User: What is the target, and where does the antibody sit on it? These are the sequences.

Target: MIVQAVWVDLAALFDFQPDDKLVLFPDALDAFEQWRALELKVVGITADVRRYGSRLSSVFDETFVVIDRPLPQWRQMETWLDLAQEMAVSPEQIVFITSTPMLMSFARRAGLRTVGVLRDPHTMAVLDGYWVDSLTDIDWQDPRFFE

Starting antibody Fv: VH: EVQLVQSGAEVKKPGASVKVSCKASGYTFTSSRIYWVRQAPGQGLEWIGEIVPLSGRTNFNEKFKSRATLTVDTSTSTAYLELSSLRSEDTAVYYCARTGGSGYWGQGTLVTVSS VL: DIQMTQSPSSLSASVGDRVTITCKASQNVGLWLAWFQQKPGKAPKGLIRSASYLESGVPSRFSGSGSGTDFTLTISSLQPEDFATYYCQQLSNRPYTFGQGTKVEIK

Here is the predicted structure of the unmutated complex.
Amino acid sequence: MIVQAVWVDLAALFDFQPDDKLVLFPDALDAFEQWRALELKVVGITADVRRYGSRLSSVFDETFVVIDRPLPQWRQMETWLDLAQEMAVSPEQIVFITSTPMLMSFARRAGLRTVGVLRDPHTMAVLDGYWVDSLTDIDWQDPRFFE
Amino acid sequence: EVQLVQSGAEVKKPGASVKVSCKASGYTFTSSRIYWVRQAPGQGLEWIGEIVPLSGRTNFNEKFKSRATLTVDTSTSTAYLELSSLRSEDTAVYYCARTGGSGYWGQGTLVTVSS
Amino acid sequence: DIQMTQSPSSLSASVGDRVTITCKASQNVGLWLAWFQQKPGKAPKGLIRSASYLESGVPSRFSGSGSGTDFTLTISSLQPEDFATYYCQQLSNRPYTFGQGTKVEIK
Repeated sequence: MIVQAVWVDLAALFDFQPDDKLVLFPDALDAFEQWRALELKVVGITADVRRYGSRLSSVFDETFVVIDRPLPQWRQMETWLDLAQEMAVSPEQIVFITSTPMLMSFARRAGLRTVGVLRDPHTMAVLDGYWVDSLTDIDWQDPRFFE
Repeated sequence: EVQLVQSGAEVKKPGASVKVSCKASGYTFTSSRIYWVRQAPGQGLEWIGEIVPLSGRTNFNEKFKSRATLTVDTSTSTAYLELSSLRSEDTAVYYCARTGGSGYWGQGTLVTVSS
Repeated sequence: DIQMTQSPSSLSASVGDRVTITCKASQNVGLWLAWFQQKPGKAPKGLIRSASYLESGVPSRFSGSGSGTDFTLTISSLQPEDFATYYCQQLSNRPYTFGQGTKVEIK
């Protein structure tokens, strides 16, 4: 497998409930363990790490690296490329996972491989690219991760 | 409140085995790994290995792999380190840790190996 | 195994001083680096993860920087409660090795 890293949008791991409750999606821990078992480097990205408080550290150990950049920076191709270089990986060695079609588009333009995870029923009506219902449904043997 | 409470100090002879327990509370035990780390008197920290409580999967520092066993009992939220064929250089404080920046470490268990 | 080398091994400083501790990895560890504080007779306490992100409850006078092989922990204004030994740990490749420690003594 050419893929060496998973970069995951923290919004794909945590659900912000109507009462401001922050709830971990049911598939998140199993997916993290699957990625670790595949020896993938795991990076969580966000536009505002403060939204997650201590919850992030209470769930994910230090092998889960966290990157916080203001939202406008994620629109810039250079942000993705500079981070990849800093971590000594090339864009094609990264799978970016998000529930947000716009972030998926930004990462794809930077040359990252992308997977969408369905978290919002309203997203289903307008989808482009590779999307799964659960993080654990990602087929890591799919030929797309070898090309 | 997250707590990791370890079993009490042990005195062992060379060649014996020791089993240290680590009881977790205040979080979902299966949601994070348990790391084991030791510290010989006056020395630094040494990573022994890890266990995934949900699956029982383990990884070891090769230095300890032949003598160390990591297990969990999810019904009691307890992790165990067993170290066999003890030597005097195994004298150390043994820590369990639920990693993450929260710094949830057990209080440590002194294991003394002397003839 | 990735060797982590801290400098200095010990230092003495006055309350209010800026203290800098370095950690060097024998191989590139990216951002997979954590810093811990240990006081005598106590378990280590996590300060920083991902090279630069402060853990909850850690005073803002602590900061971390670096990537790859060279990392720095800084205490901007040393306080009496910061008397401790500090360790870095890499979490890139198993075994997840620690630096040898830096003892900070208050004058």

Advisor: The target is an NYN domain-containing protein from Halothiobacillus, possibly just one domain of it. The site centers on its stretch from Ser57 to Ile67, including the acidic loop residues Asp61 and Glu62. The heavy chain (HC) also reaches the helix carrying Glu33, and the light chain (LC) reaches Glu86 and Met87. Numbering is sequential along each chain. All structures and binding effects here are computed, not measured.

User: What does the first step, HC Ser55Arg + Thr99Asn, do?

Advisor: It gives a predicted gain and becomes the parent sequence, the design to beat. HC Ser55 has no stable contact, whereas arginine forms a salt bridge with target Asp30. In CDR-H3, Thr99 rests against target Asp61, while the asparagine amide hydrogen-bonds to the backbone of target Ser57 and Ser58. Either replacement could be responsible.

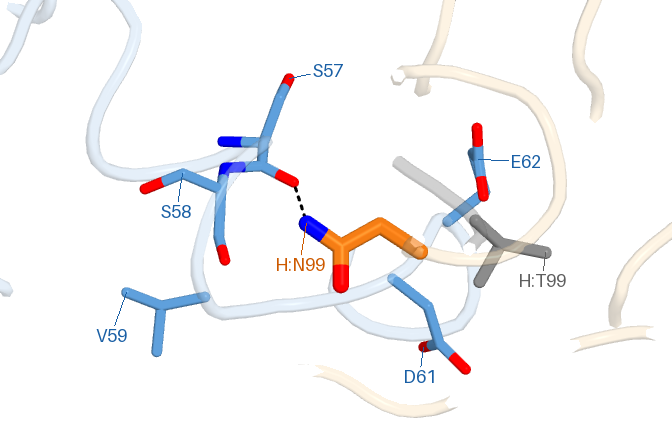
HC Thr99Asn near target Ser57, Ser58 and Asp61, with the old side chain gray, the new one orange and target residues blue. Throughout, dashed lines are the polar contacts of just the one model drawn; a bond that most other predictions lack is treated as absent in the text.

User: What about HC Asn99Phe + LC Arg94Tyr?

Advisor: That ranks lower, so the parent stays. HC Phe99 gives up the backbone hydrogen bonds and lies against target Asp61 and Glu62, while HC Tyr35 loses its bond to Asp61. LC Tyr94 hydrogen-bonds to target Arg36, removing a like-charge pairing but also the salt bridge to target Glu39. The lost polar contacts may outweigh the new ones.

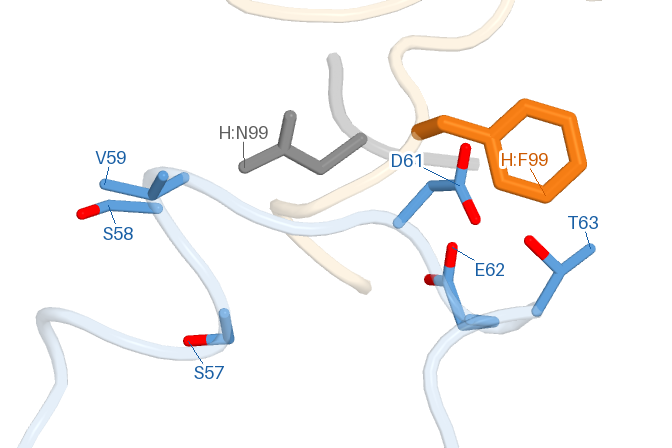
HC Asn99Phe beside target Ser57, Ser58, Asp61 and Glu62.

User: And HC Ser32Leu + Gly101Glu?

Advisor: The predicted loss is large, and the pair is dropped. In the parent, HC Ser32 grazes target Ser58 and HC Gly101 grazes target Glu62. The variant has no reliable placement, so its contacts are unknown. Crowding from leucine or repulsion between the glutamates is plausible.

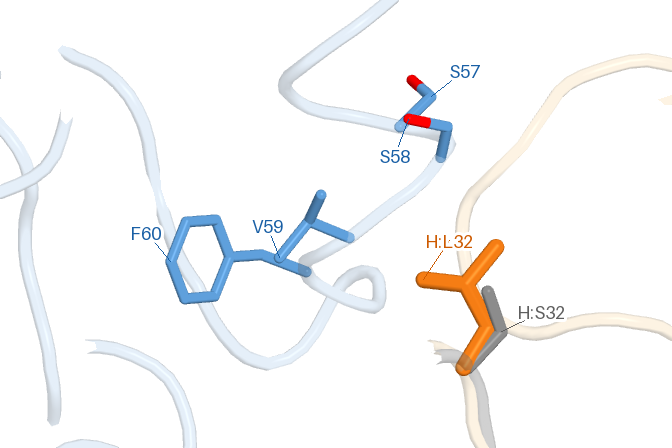
HC Ser32Leu, laid onto the parent's pose, near target Ser57 to Phe60.

User: How does HC Ser31Gly + Gly100Asp fare?

Advisor: It ranks far worse and is discarded. HC Ser31 only brushes target Leu29 and Val59, and HC Gly100 brushes target Glu62. Again the modelled complex is too uncertain to read. Aspartate would bring negative charge toward the acidic loop, though the new glycine may also matter.

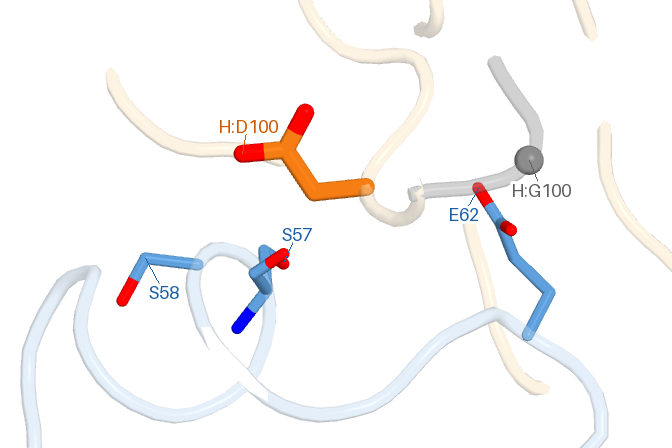
HC Gly100Asp, laid onto the parent's pose, near target Ser57, Ser58 and Glu62.

User: What happens with HC Ser102Arg?

Advisor: It is predicted to diminish binding sharply, so serine stays. HC Ser102 hydrogen-bonds to target Glu62 through both backbone and side chain. Arginine instead bonds to the backbone of target Ser57, Phe60 and Asp61. Meanwhile, LC Ser50 loses its bond to target Val66, and LC Glu55 its bond to target Ser57. The long side chain seems to disrupt the local network despite its complementary charge.

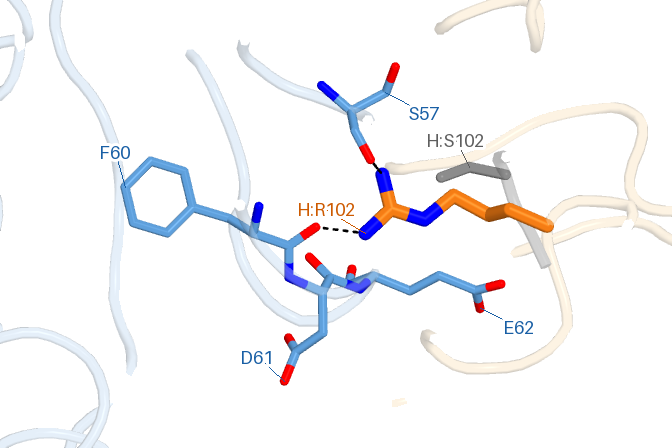
HC Ser102Arg among target Ser57, Phe60, Asp61 and Glu62.

User: What is the effect of LC Leu31Ser + Tyr53Asn?

Advisor: The predicted effect is strongly negative, and neither is kept. LC Leu31 lies against target Val65 and Glu86, whereas serine hardly reaches Val65 and Met87. LC Tyr53 covers target Val66 to Asp68, but asparagine offers only a hydrogen bond to the Val66 backbone. LC Ser92 adds a bond to target Lys41, while LC Arg49 and Glu55 lose theirs to target Ser57. Smaller side chains probably leave this largely nonpolar strand poorly covered.

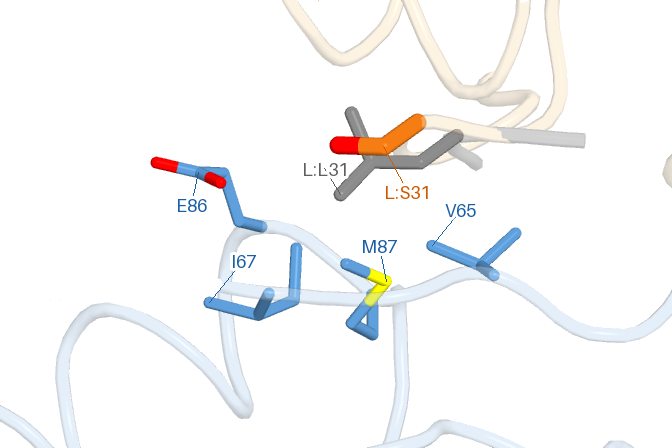
LC Leu31Ser facing target Val65, Ile67, Glu86 and Met87.

User: And HC Arg55Asn?

Advisor: It ranks about the same, and the parent keeps arginine. Asparagine gives up the salt bridge to target Asp30 and finds no lasting partner. That bridge apparently adds little, which suggests, without proving, that HC Asn99 drives the first step's gain.

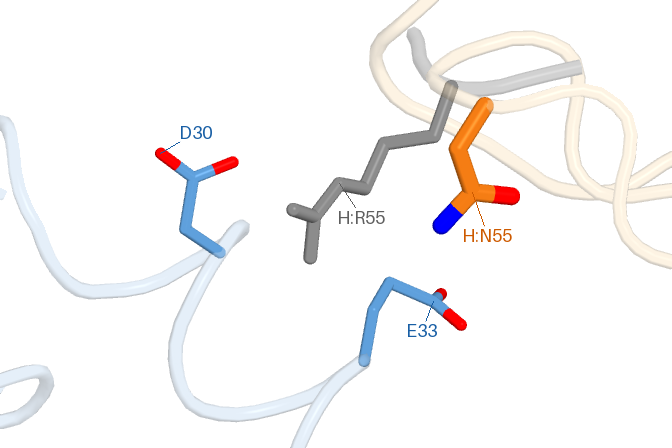
HC Arg55Asn near target Asp30 and Glu33.

User: What about HC Gly100Arg + LC Arg49Gly?

Advisor: This is a large predicted loss, so the parent stands. LC Arg49, a framework residue, hydrogen-bonds to target Ser57 and the backbone of Phe60, Asp61 and Phe64, and leans on Glu62. Glycine does none of this, and LC Ser50's bond to target Val66 also goes. HC Arg100 reaches target Ser57 and the Phe60 backbone, but seems a poor substitute and may be a burden itself.

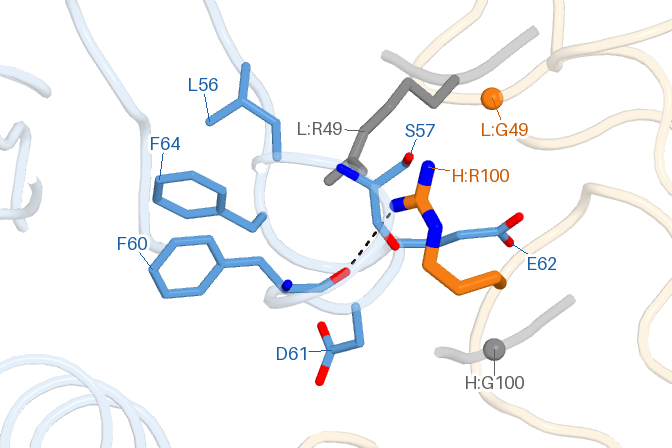
LC Arg49Gly + HC Gly100Arg around target Ser57, Phe60, Asp61, Glu62 and Phe64.

User: How does HC Tyr35Leu + LC Leu91Tyr compare?

Advisor: It ranks far lower and is set aside. In the parent, HC Tyr35 hydrogen-bonds to target Asp61, and LC Leu91 fits against target Glu62 and Thr63. No dependable pose emerges for the variant. Losing the hydroxyl or squeezing a larger ring against the loop could each contribute.

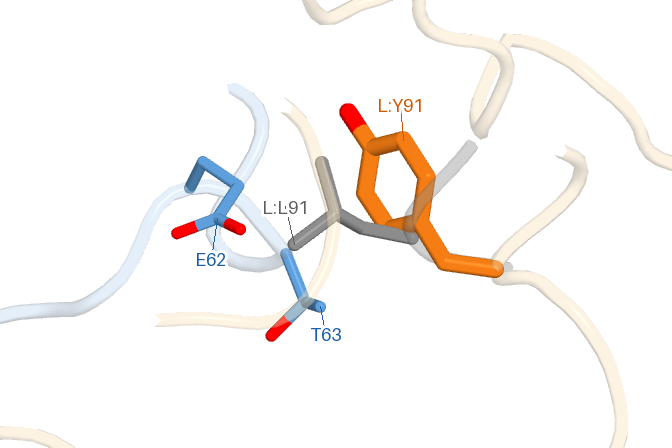
LC Leu91Tyr next to target Glu62 and Thr63.

User: What does HC Ser31Asp do?

Advisor: It is predicted to boost binding and joins the parent sequence. Serine just skims target Leu29 and Val59, while aspartate settles against Leu29. The gain belongs to this replacement alone, but the contacts do not clearly explain why a charged side chain helps there.

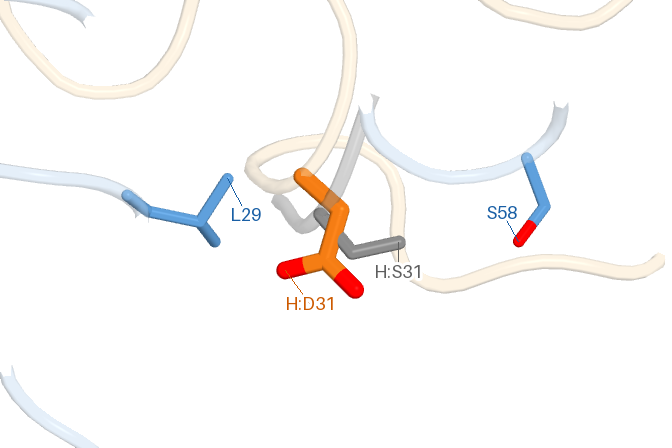
HC Ser31Asp near target Leu29 and Ser58.

User: And HC Tyr35Phe + LC Asn28Tyr?

Advisor: The pair ranks much worse and is not carried forward. HC Phe35 lacks the hydroxyl that bonds to target Asp61. LC Asn28 has only a glancing contact with target Ala88, whereas tyrosine bonds to the target Glu86 backbone and covers Met87 and Ala88. However, LC Trp32 loses touch with Met87. The missing hydroxyl and the lost tryptophan contact are both suspects.

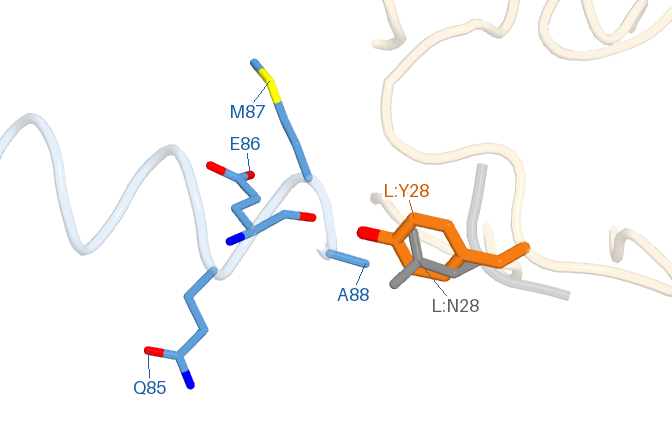
LC Asn28Tyr beside target Glu86, Met87 and Ala88.

User: What follows from HC Asp31Tyr + LC Ser50His?

Advisor: A steep predicted loss follows, leaving the parent unchanged. HC Asp31 touches target Leu29, and LC Ser50 sits against target Val65 while bonding to the Val66 backbone. The variant cannot be placed with confidence. Histidine may be too bulky beside that strand, but the helpful aspartate is gone too.

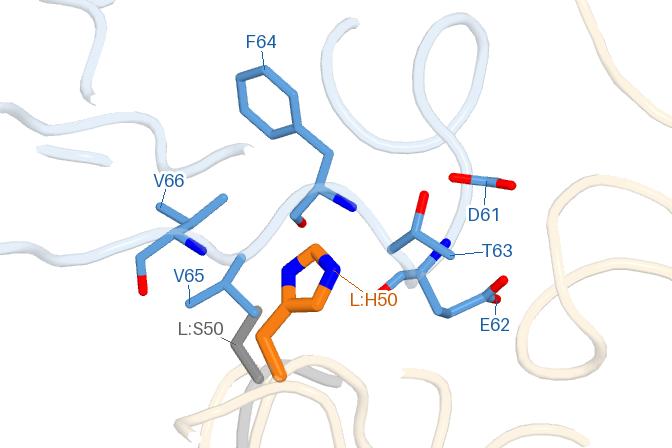
LC Ser50His, laid onto the parent's pose, near target Phe64, Val65 and Val66.

User: What about HC Tyr35Met + Val52Ser?

Advisor: Its predicted effect is negative, so both are dropped. HC Met35 cannot keep the bond to target Asp61, while HC Ser52 turns valine's packing against target Glu33 into a hydrogen bond. HC Arg33 and Leu54 gain contact with target Arg36 and Leu29 respectively, and LC Tyr53 loses its packing against target Asp68. Leucine, phenylalanine and methionine at HC 35 all accompany losses, suggesting the hydroxyl matters, though none is tested alone.

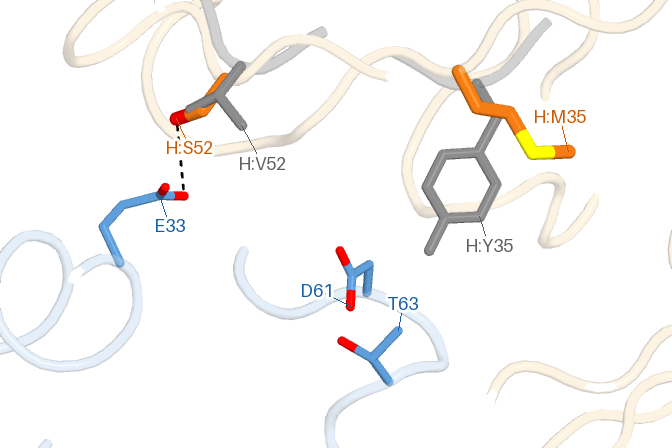
HC Val52Ser + Tyr35Met with target Glu33, Asp61 and Thr63.

User: And LC Ala34Gly + Ser56Gly?

Advisor: The predicted effect is neutral, and the parent is retained. LC Ala34 scarcely meets target Glu62, and LC Ser56 scarcely meets target Ser54. The glycines make no lasting contact, so there is probably little to lose.

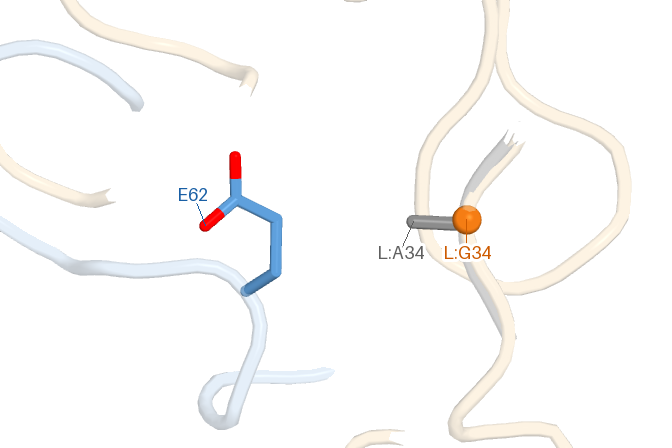
LC Ala34Gly near target Glu62.

User: How does HC Val52Ile + LC Leu31Asp fare?

Advisor: It is predicted to diminish binding greatly and is discarded. The antibody adopts a different pose, with HC Ile52 against target Ala37 and Glu39 instead of Glu33. LC Asp31 leaves leucine's partners, target Val65 and Met87, for target Leu24, Ser58 and a salt bridge with target Arg55. A carboxylate likely suits the original hydrophobic patch poorly, although isoleucine may share in the shift.

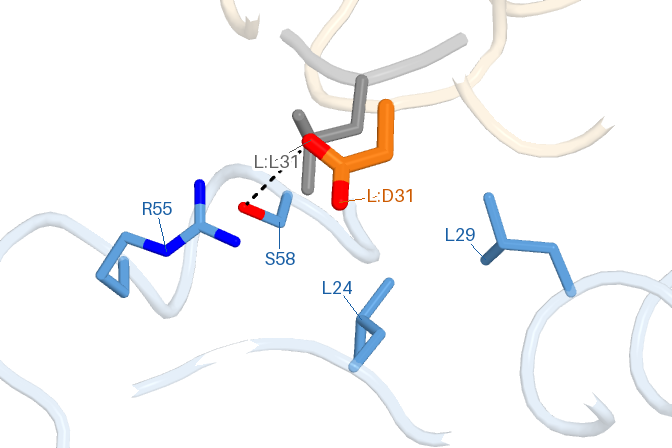
LC Leu31Asp, with the old binder laid onto the new pose, near target Leu24, Arg55 and Ser58.

User: What does HC Ser32Gly + LC Leu31Phe do?

Advisor: It ranks higher and becomes the parent sequence. LC Phe31 keeps leucine's contacts with target Val65 and Met87 and extends to Ile67, Leu83 and Glu86. HC Gly32 forfeits serine's bond to the target Ser58 backbone, and LC Ser67 no longer presses against target Glu86. Fuller coverage of the hydrophobic patch is the likeliest explanation, though the replacements are not separated.

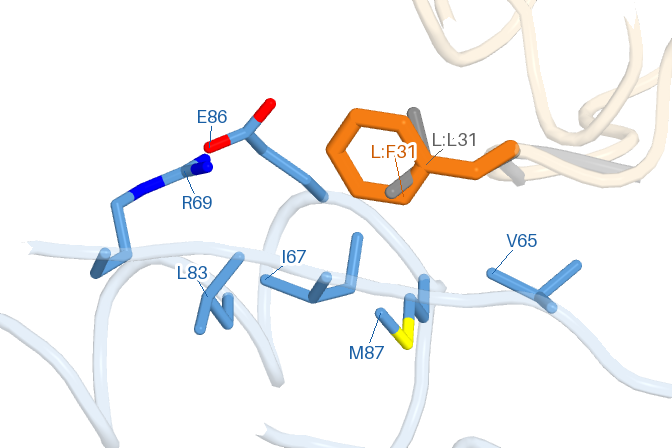
LC Leu31Phe against target Val65, Ile67, Leu83, Glu86 and Met87.

User: Which design is best overall?

Advisor: This last one, carrying HC Ser31Asp + Ser32Gly + Ser55Arg + Thr99Asn and LC Leu31Phe. It ranks far better than the start, and its predicted interface is confident. In this model, HC Arg55 no longer bridges to target Asp30, and HC Asn99 rests on target Asp61 without its earlier backbone bonds.

Final sequence: VH: EVQLVQSGAEVKKPGASVKVSCKASGYTFTDGRIYWVRQAPGQGLEWIGEIVPLRGRTNFNEKFKSRATLTVDTSTSTAYLELSSLRSEDTAVYYCARNGGSGYWGQGTLVTVSS VL: DIQMTQSPSSLSASVGDRVTITCKASQNVGFWLAWFQQKPGKAPKGLIRSASYLESGVPSRFSGSGSGTDFTLTISSLQPEDFATYYCQQLSNRPYTFGQGTKVEIK

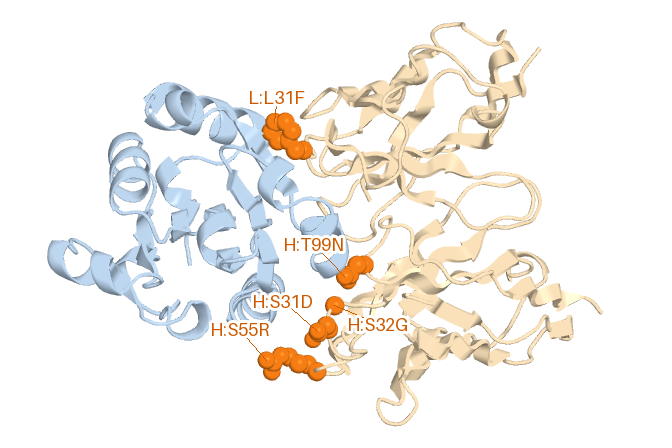
The final complex, with the target pale blue, the antibody pale orange and side chains that differ from the start as orange spheres.

User: What does this target want from a binder?

Advisor: The predictions favor precisely placed hydrogen-bonding groups around the target's acidic loop: tyrosine at HC 35, arginine at LC 49, asparagine at HC 99 and serine at HC 102, with glycines at HC 100 and 101. Along the neighboring target strand, they favor a large hydrophobic side chain at LC 31, tyrosine at LC 53 and a small serine at LC 50. Aspartate suits HC 31. Most of these preferences are inferred from paired replacements.

LC Trp32, against target Val43, Val65 and Met87, and HC Arg33 and Arg57, salt-bridged to target Glu33, also carry the modelled interface but are untested.

The predictions disfavor bulky or charged replacements at HC 99 to 102, removing the HC Tyr35 hydroxyl, and small polar or acidic residues at LC 31. An extra salt bridge counts for little if it is peripheral or comes at the expense of the central contacts.